Substitutions in a minibinder against a transposase

The target is a transposase, or possibly one domain of it, with the sequence: MKRLIIHGDPGIRKGAIIEHDGEELVCFGINRNGEWHGPEEVQLWCIVGADAEYEDFEHQNYIPHFLDVERVDAEAIDVVRPQGDLAV

The starting minibinder, which is the first reference, has the sequence: GPPPRLSLEEAVEIMRREYRGDPQVQRILERLREIEDREERYDSLQFLYNNSDSPNTRRLAKFILERL

Structure prediction before any mutation:
Amino acid sequence: MKRLIIHGDPGIRKGAIIEHDGEELVCFGINRNGEWHGPEEVQLWCIVGADAEYEDFEHQNYIPHFLDVERVDAEAIDVVRPQGDLAV
Amino acid sequence: GPPPRLSLEEAVEIMRREYRGDPQVQRILERLREIEDREERYDSLQFLYNNSDSPNTRRLAKFILERL
Repeated sequence: MKRLIIHGDPGIRKGAIIEHDGEELVCFGINRNGEWHGPEEVQLWCIVGADAEYEDFEHQNYIPHFLDVERVDAEAIDVVRPQGDLAV
Repeated sequence: GPPPRLSLEEAVEIMRREYRGDPQVQRILERLREIEDREERYDSLQFLYNNSDSPNTRRLAKFILERL
């Protein structure tokens, strides 16, 4: 489970499934960078992980700041599913 | 009128007392104080408010965001 900061907008929302560097990741939560004090270009701030990690995401009250961060360009992401419901 | 402005420490202390019986809230409040960068705290609070399924987590995030 990690922070994924995406430069650009690949058209995803909460519950998306993406592929990056041969890894399939579920988007557990997402903010658009319009809420940030960063650069003018679009960034998406996501928490992503394997499907099995979603229960931990919901129960562990984590703060995104303490997760490892990876920064990627939107062009490097394949969108498998742009949004969806997350399992309980 | 608008809610009064508080320092981070004042806002954290109010929420720490209000949610004294909620260990998840207590852990979040401790972690928020460890974030030194104001913009990272703001972004983390907005993320919690927008994405957490915990009602108490959303309430604490909203309270702090409205008053900082």

Every structure and binding outcome here comes from prediction, and none has been measured.

Might the D43S mutant be expected to bind the target more poorly? No; binding should be similar. Serine shortens this side chain in the binder's third helix and removes its negative charge. Neither version can be placed reliably on the target, so there are no contacts to compare, and the starting design remains the reference.

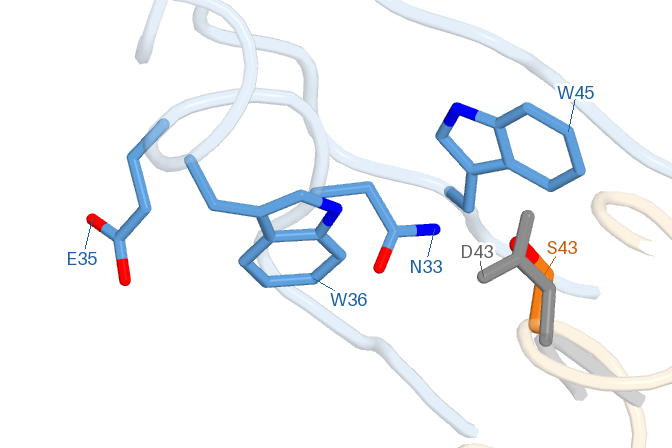
D43S near target Asn33, Glu35, Trp36 and Trp45, with the old side chain in gray, the new one in orange and the target's residues in blue. Each close-up shows one of several predicted models, with close polar atoms joined by dashes; some don't hold up in repeat predictions, and the text doesn't count them.

Is N50L expected to increase the binder's affinity for the target? No; a decrease is expected. A third-helix amide that can form hydrogen bonds gives way to a hydrocarbon that cannot. Polarity may matter here, but the binding position is uncertain for both designs. Asn50 stays.

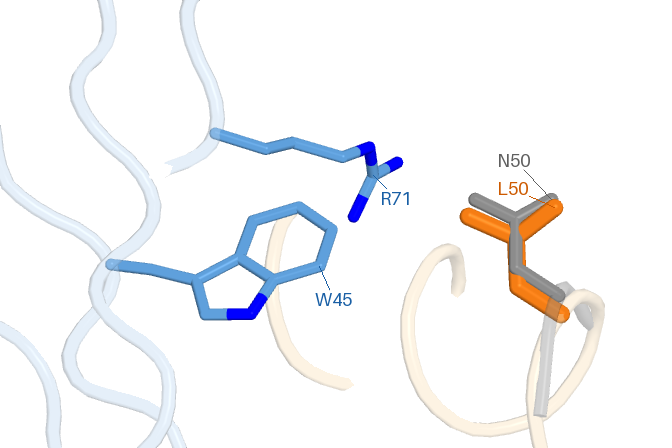
N50L near target Trp45 and Arg71, with the old binder superimposed on the new pose.

Should Q24E be avoided? Not necessarily; it is predicted to be neutral. Glutamate keeps roughly the shape of this second-helix glutamine while adding a negative charge. How the binder meets the target remains unresolved, and the substitution is not carried forward.

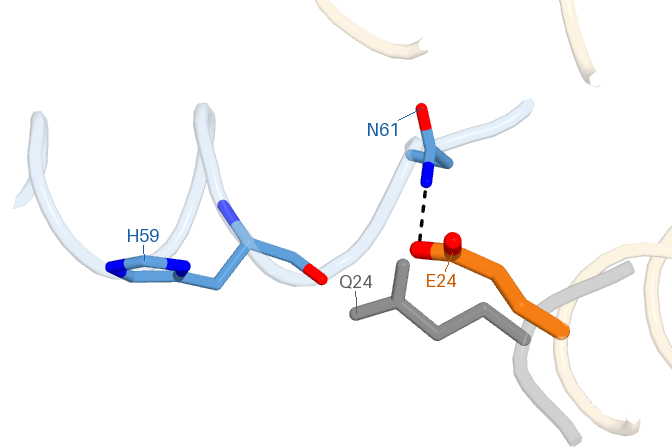
Q24E with target His59 and Asn61.

Does I28L make the binder–target association less stable? No, predicted stability is about the same. The substitution moves a branch within a hydrophobic side chain of the second helix, and neither isomer gives a dependable model of the complex. The reference keeps Ile28.

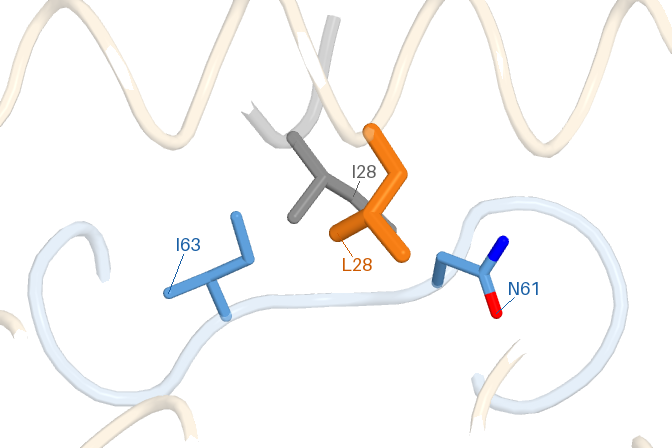
I28L with target Asn61 and Ile63.

How would you characterise the binding outcome of Y42A? Predicted binding is essentially unchanged. The third helix loses a large aromatic ring, whose contacts are unknown because the reference has no settled placement. The alanine makes no consistent contact with the target, and Tyr42 is retained.

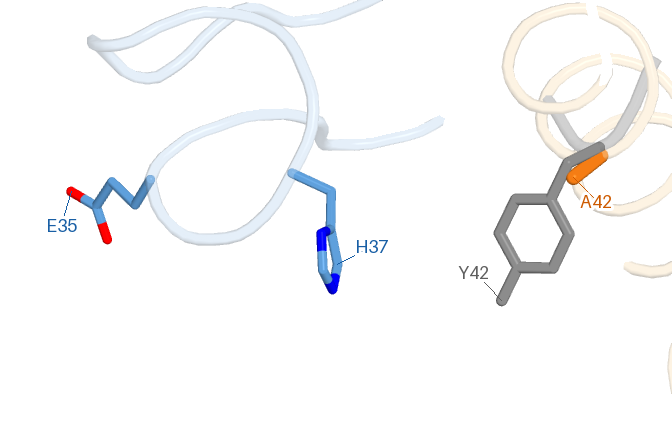
Y42A with target Glu35 and His37.

Might the R31E mutant be expected to bind more poorly? No; it should bind better. With the charge reversed at this second-helix position, the binder takes up a defined position, with Glu31 lying against target Ile63 and Phe66. Its methylene groups can plausibly cover these hydrophobic residues while its carboxylate stays in water, though that does not explain why arginine fares worse. This mutant becomes the reference.

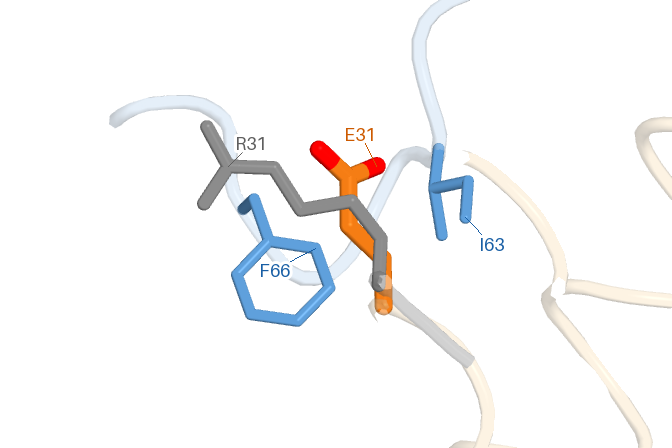
R31E with target Ile63 and Phe66.

Is L48A expected to increase affinity? No; a decrease is expected. Leu48, in the binder's third helix, only grazes target Asn61, Tyr62 and Ile63, yet with alanine the complex is no longer reliably modelled. Such light contacts hardly account for the loss, so the leucine may also support the binder's own fold. It stays.

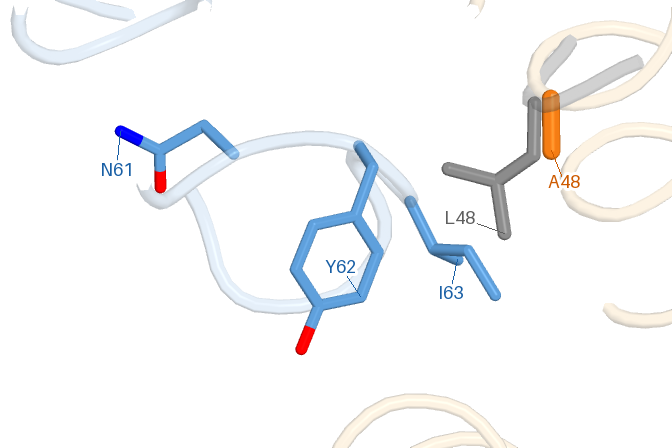
L48A with target Asn61, Tyr62 and Ile63.

Should E31L be avoided? Yes, predicted binding drops. Leucine looks a natural partner for target Ile63 and Phe66, against which binder Glu31 rests, but the mutant has no clear placement. Hydrophobicity alone seems insufficient here, and the glutamate is kept.

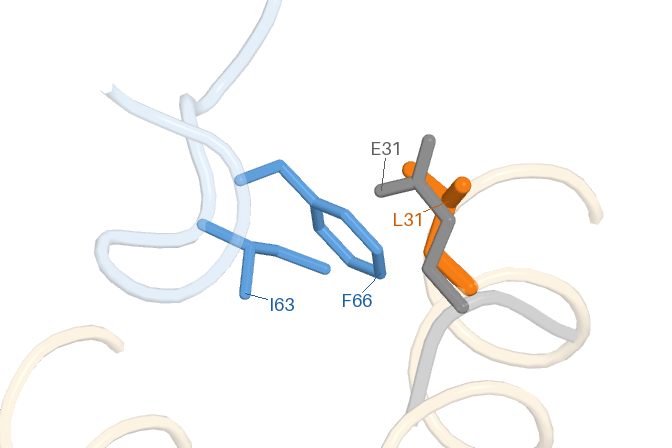
E31L with target Ile63 and Phe66.

Does T57H make the association less stable? Yes, the modelled association becomes less stable. Thr57, in the binder's fourth helix, sits against target Asn61, whereas histidine leaves the docking uncertain. Its ring may be too bulky for a space that suits a small, branched side chain. The reference is unchanged.

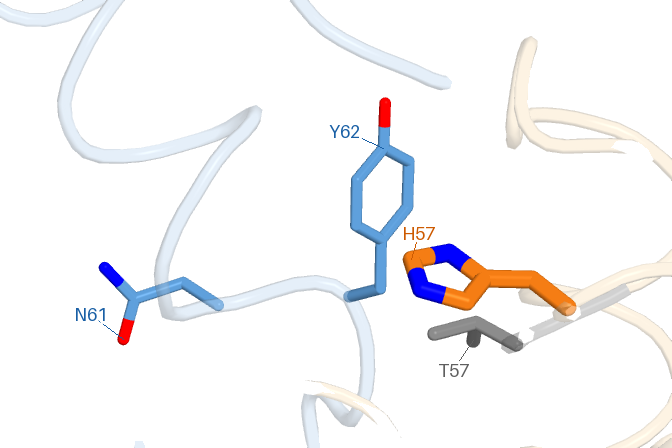
T57H with target Asn61 and Tyr62.

What is the binding outcome of I35T? Predicted binding is greatly impaired. Ile35, in the loop between the binder's second and third helices, nestles against target His65 and Phe66. Threonine is similarly branched but smaller and polar, and no trustworthy complex emerges with it. The two rings probably need a fuller nonpolar surface, so Ile35 stays.

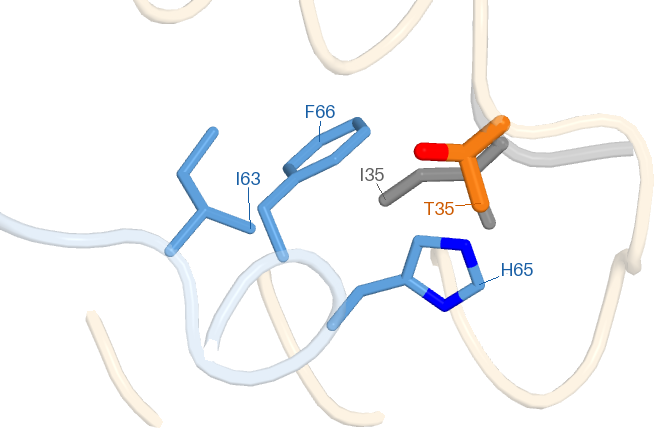
I35T with target Ile63, His65 and Phe66, the mutant superimposed on the earlier design's pose.

Might the R27H mutant be expected to bind more poorly? Yes, poorer binding is expected. From the second helix, binder Arg27 donates a hydrogen bond to the backbone of target Gln60. With histidine the binder's position becomes doubtful, perhaps because the shorter side chain cannot span that gap. Arg27 is retained.

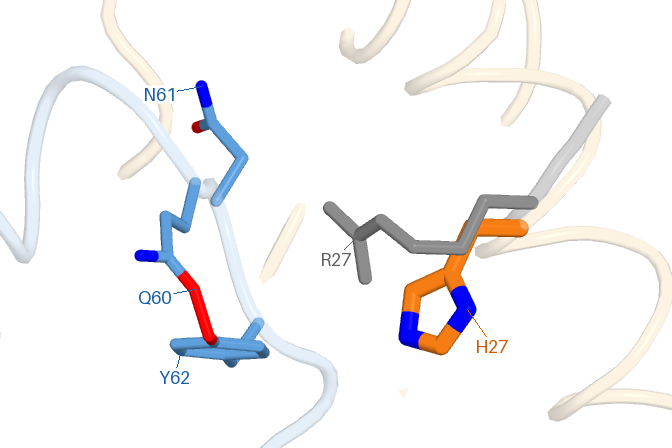
R27H with target Gln60, Asn61 and Tyr62.

Is E31H expected to increase affinity? No; a decrease is expected. The flexible, charged glutamate that lies on target Ile63 and Phe66 becomes a mostly neutral ring, and the binder loses its defined placement. Any stacking that the ring might offer Phe66 apparently fails to compensate, and Glu31 stays.

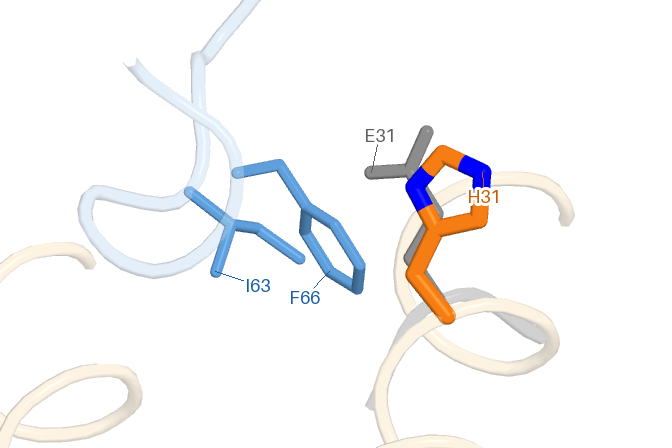
E31H with target Ile63 and Phe66, the mutant superimposed on the earlier design's pose.

Should I35N be avoided? Yes, predicted binding drops sharply. Asparagine puts a polar amide where the loop's isoleucine meets target His65 and Phe66, and the complex cannot be modelled with confidence. As with threonine, the likely cost is lost hydrophobic packing. The mutant is set aside.

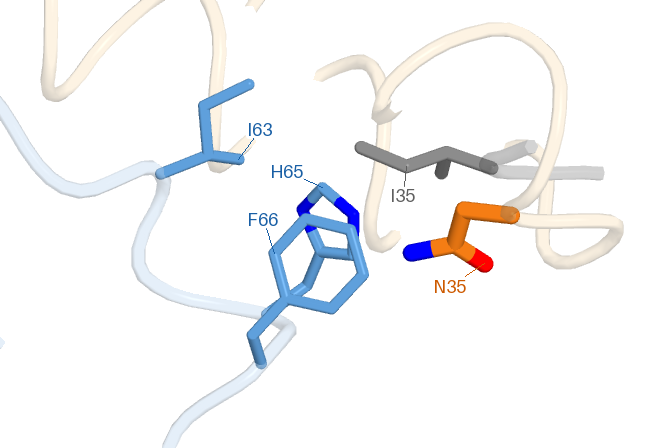
I35N with target Ile63, His65 and Phe66.

Does I35L make the association less stable? Yes, it is predicted to be less stable, though the loss is smaller than with threonine or asparagine. Leucine matches isoleucine in size and hydrophobicity, yet gives no reliable fit against target His65 and Phe66. This suggests that the position of the branch matters along with nonpolar character. The reference keeps Ile35.

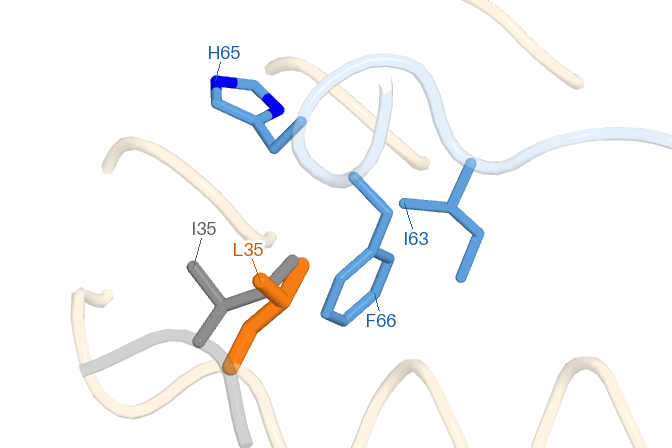
I35L with target Ile63, His65 and Phe66.

How would you characterise the outcome of T57V? Predicted binding is improved. Valine replaces threonine's hydroxyl with a methyl group and still sits against target Asn61, while binder Gln24 gains a hydrogen bond to the backbone of target Gln60. Taken with the histidine result, this suggests that a compact, nonpolar side chain helps seat the binder on this stretch of the target. The reference is now R31E+T57V.

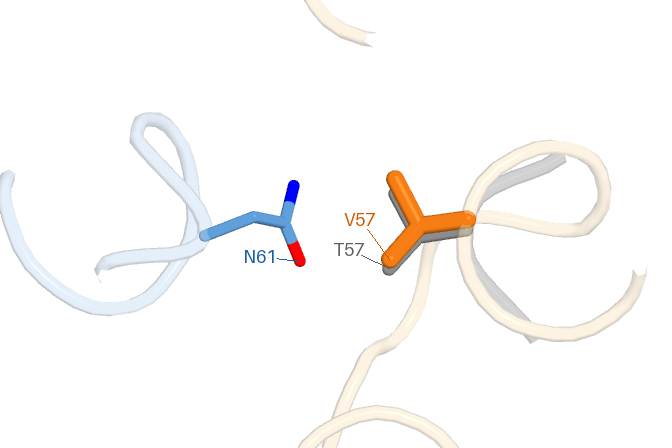
T57V with target Asn61.

Might the D43G mutant be expected to bind more poorly? No; it should bind far better. Binder Asp43 presses against target Trp45, whereas glycine only brushes Trp45 and Asn33. Glycine usually destabilises a helix, but here it may relieve crowding and spare a carboxylate from partial burial beside the indole ring. Serine's neutral result could mean that even a small side chain is too much, although it came in a design with no settled placement. The reference becomes R31E+D43G+T57V.

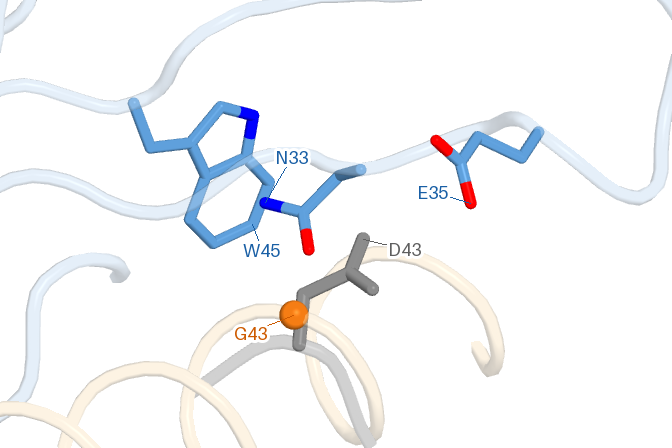
D43G with target Asn33, Glu35 and Trp45.

Is E31H expected to increase the affinity of this new reference? No; a large decrease is expected. This time His31 does lie against target Ile63 and Phe66, as the glutamate does, but neighbouring binder Leu32 loses its contact with Ile63. The ring may nudge the second helix out of position, which would show how a substitution can keep its own partners and still disturb a neighbour's. Glu31 is retained.

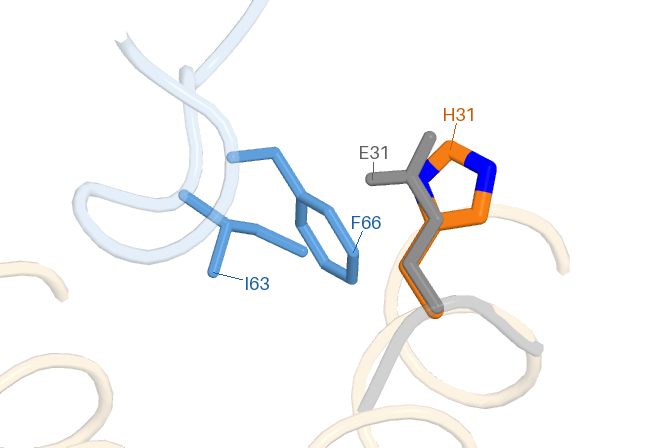
E31H with target Ile63 and Phe66.

The best design in the series is R31E+D43G+T57V, which has a confidently modelled interface and is predicted to bind far better than the start. Its sequence is: GPPPRLSLEEAVEIMRREYRGDPQVQRILEELREIEDREERYGSLQFLYNNSDSPNVRRLAKFILERL

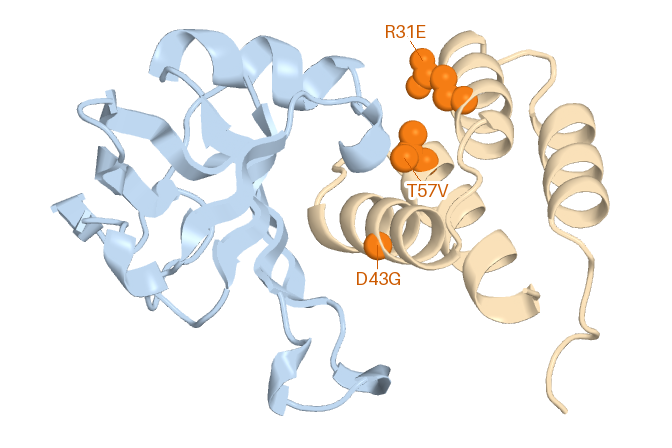
The whole final complex, with the target in pale blue, the binder in pale orange and the side chains that differ from the start as orange spheres.

The predictions favor a binder that fits closely along the target from Gln60 to Phe66. On the binder, they prefer glutamate at 31 against target Ile63 and Phe66, isoleucine at 35 against target His65 and Phe66, a long hydrogen-bond donor such as arginine at 27 for the backbone of target Gln60, and compact, nonpolar valine at 57 beside target Asn61. In the binder's third helix they favor glycine at 43 opposite target Trp45, leucine at 48, and asparagine at 50, whose hydrogen bond to target Asn31 in the final model may explain why leucine fares worse.

Other contacts appear in the final model without a substitution to establish their worth. Binder Gln24 hydrogen-bonds to target Asn61 and the backbone of His59 and Gln60, while binder Ile28 and Leu32 cover target Ile63. Binder Phe47 lies across target Gly29, Ile30, Ile47, Phe57 and Pro64, and binder Glu40 forms a salt bridge with target Arg3.

The predictions weigh most heavily against polar threonine or asparagine at binder position 35, histidine at 31 and aspartate at 43. They also disfavor arginine or leucine at 31, leucine at 35 or 50, histidine at 27 or 57, and alanine at 48. Even beside the target's hydrophobic residues, they appear to reward a side chain's particular fit over hydrophobicity alone.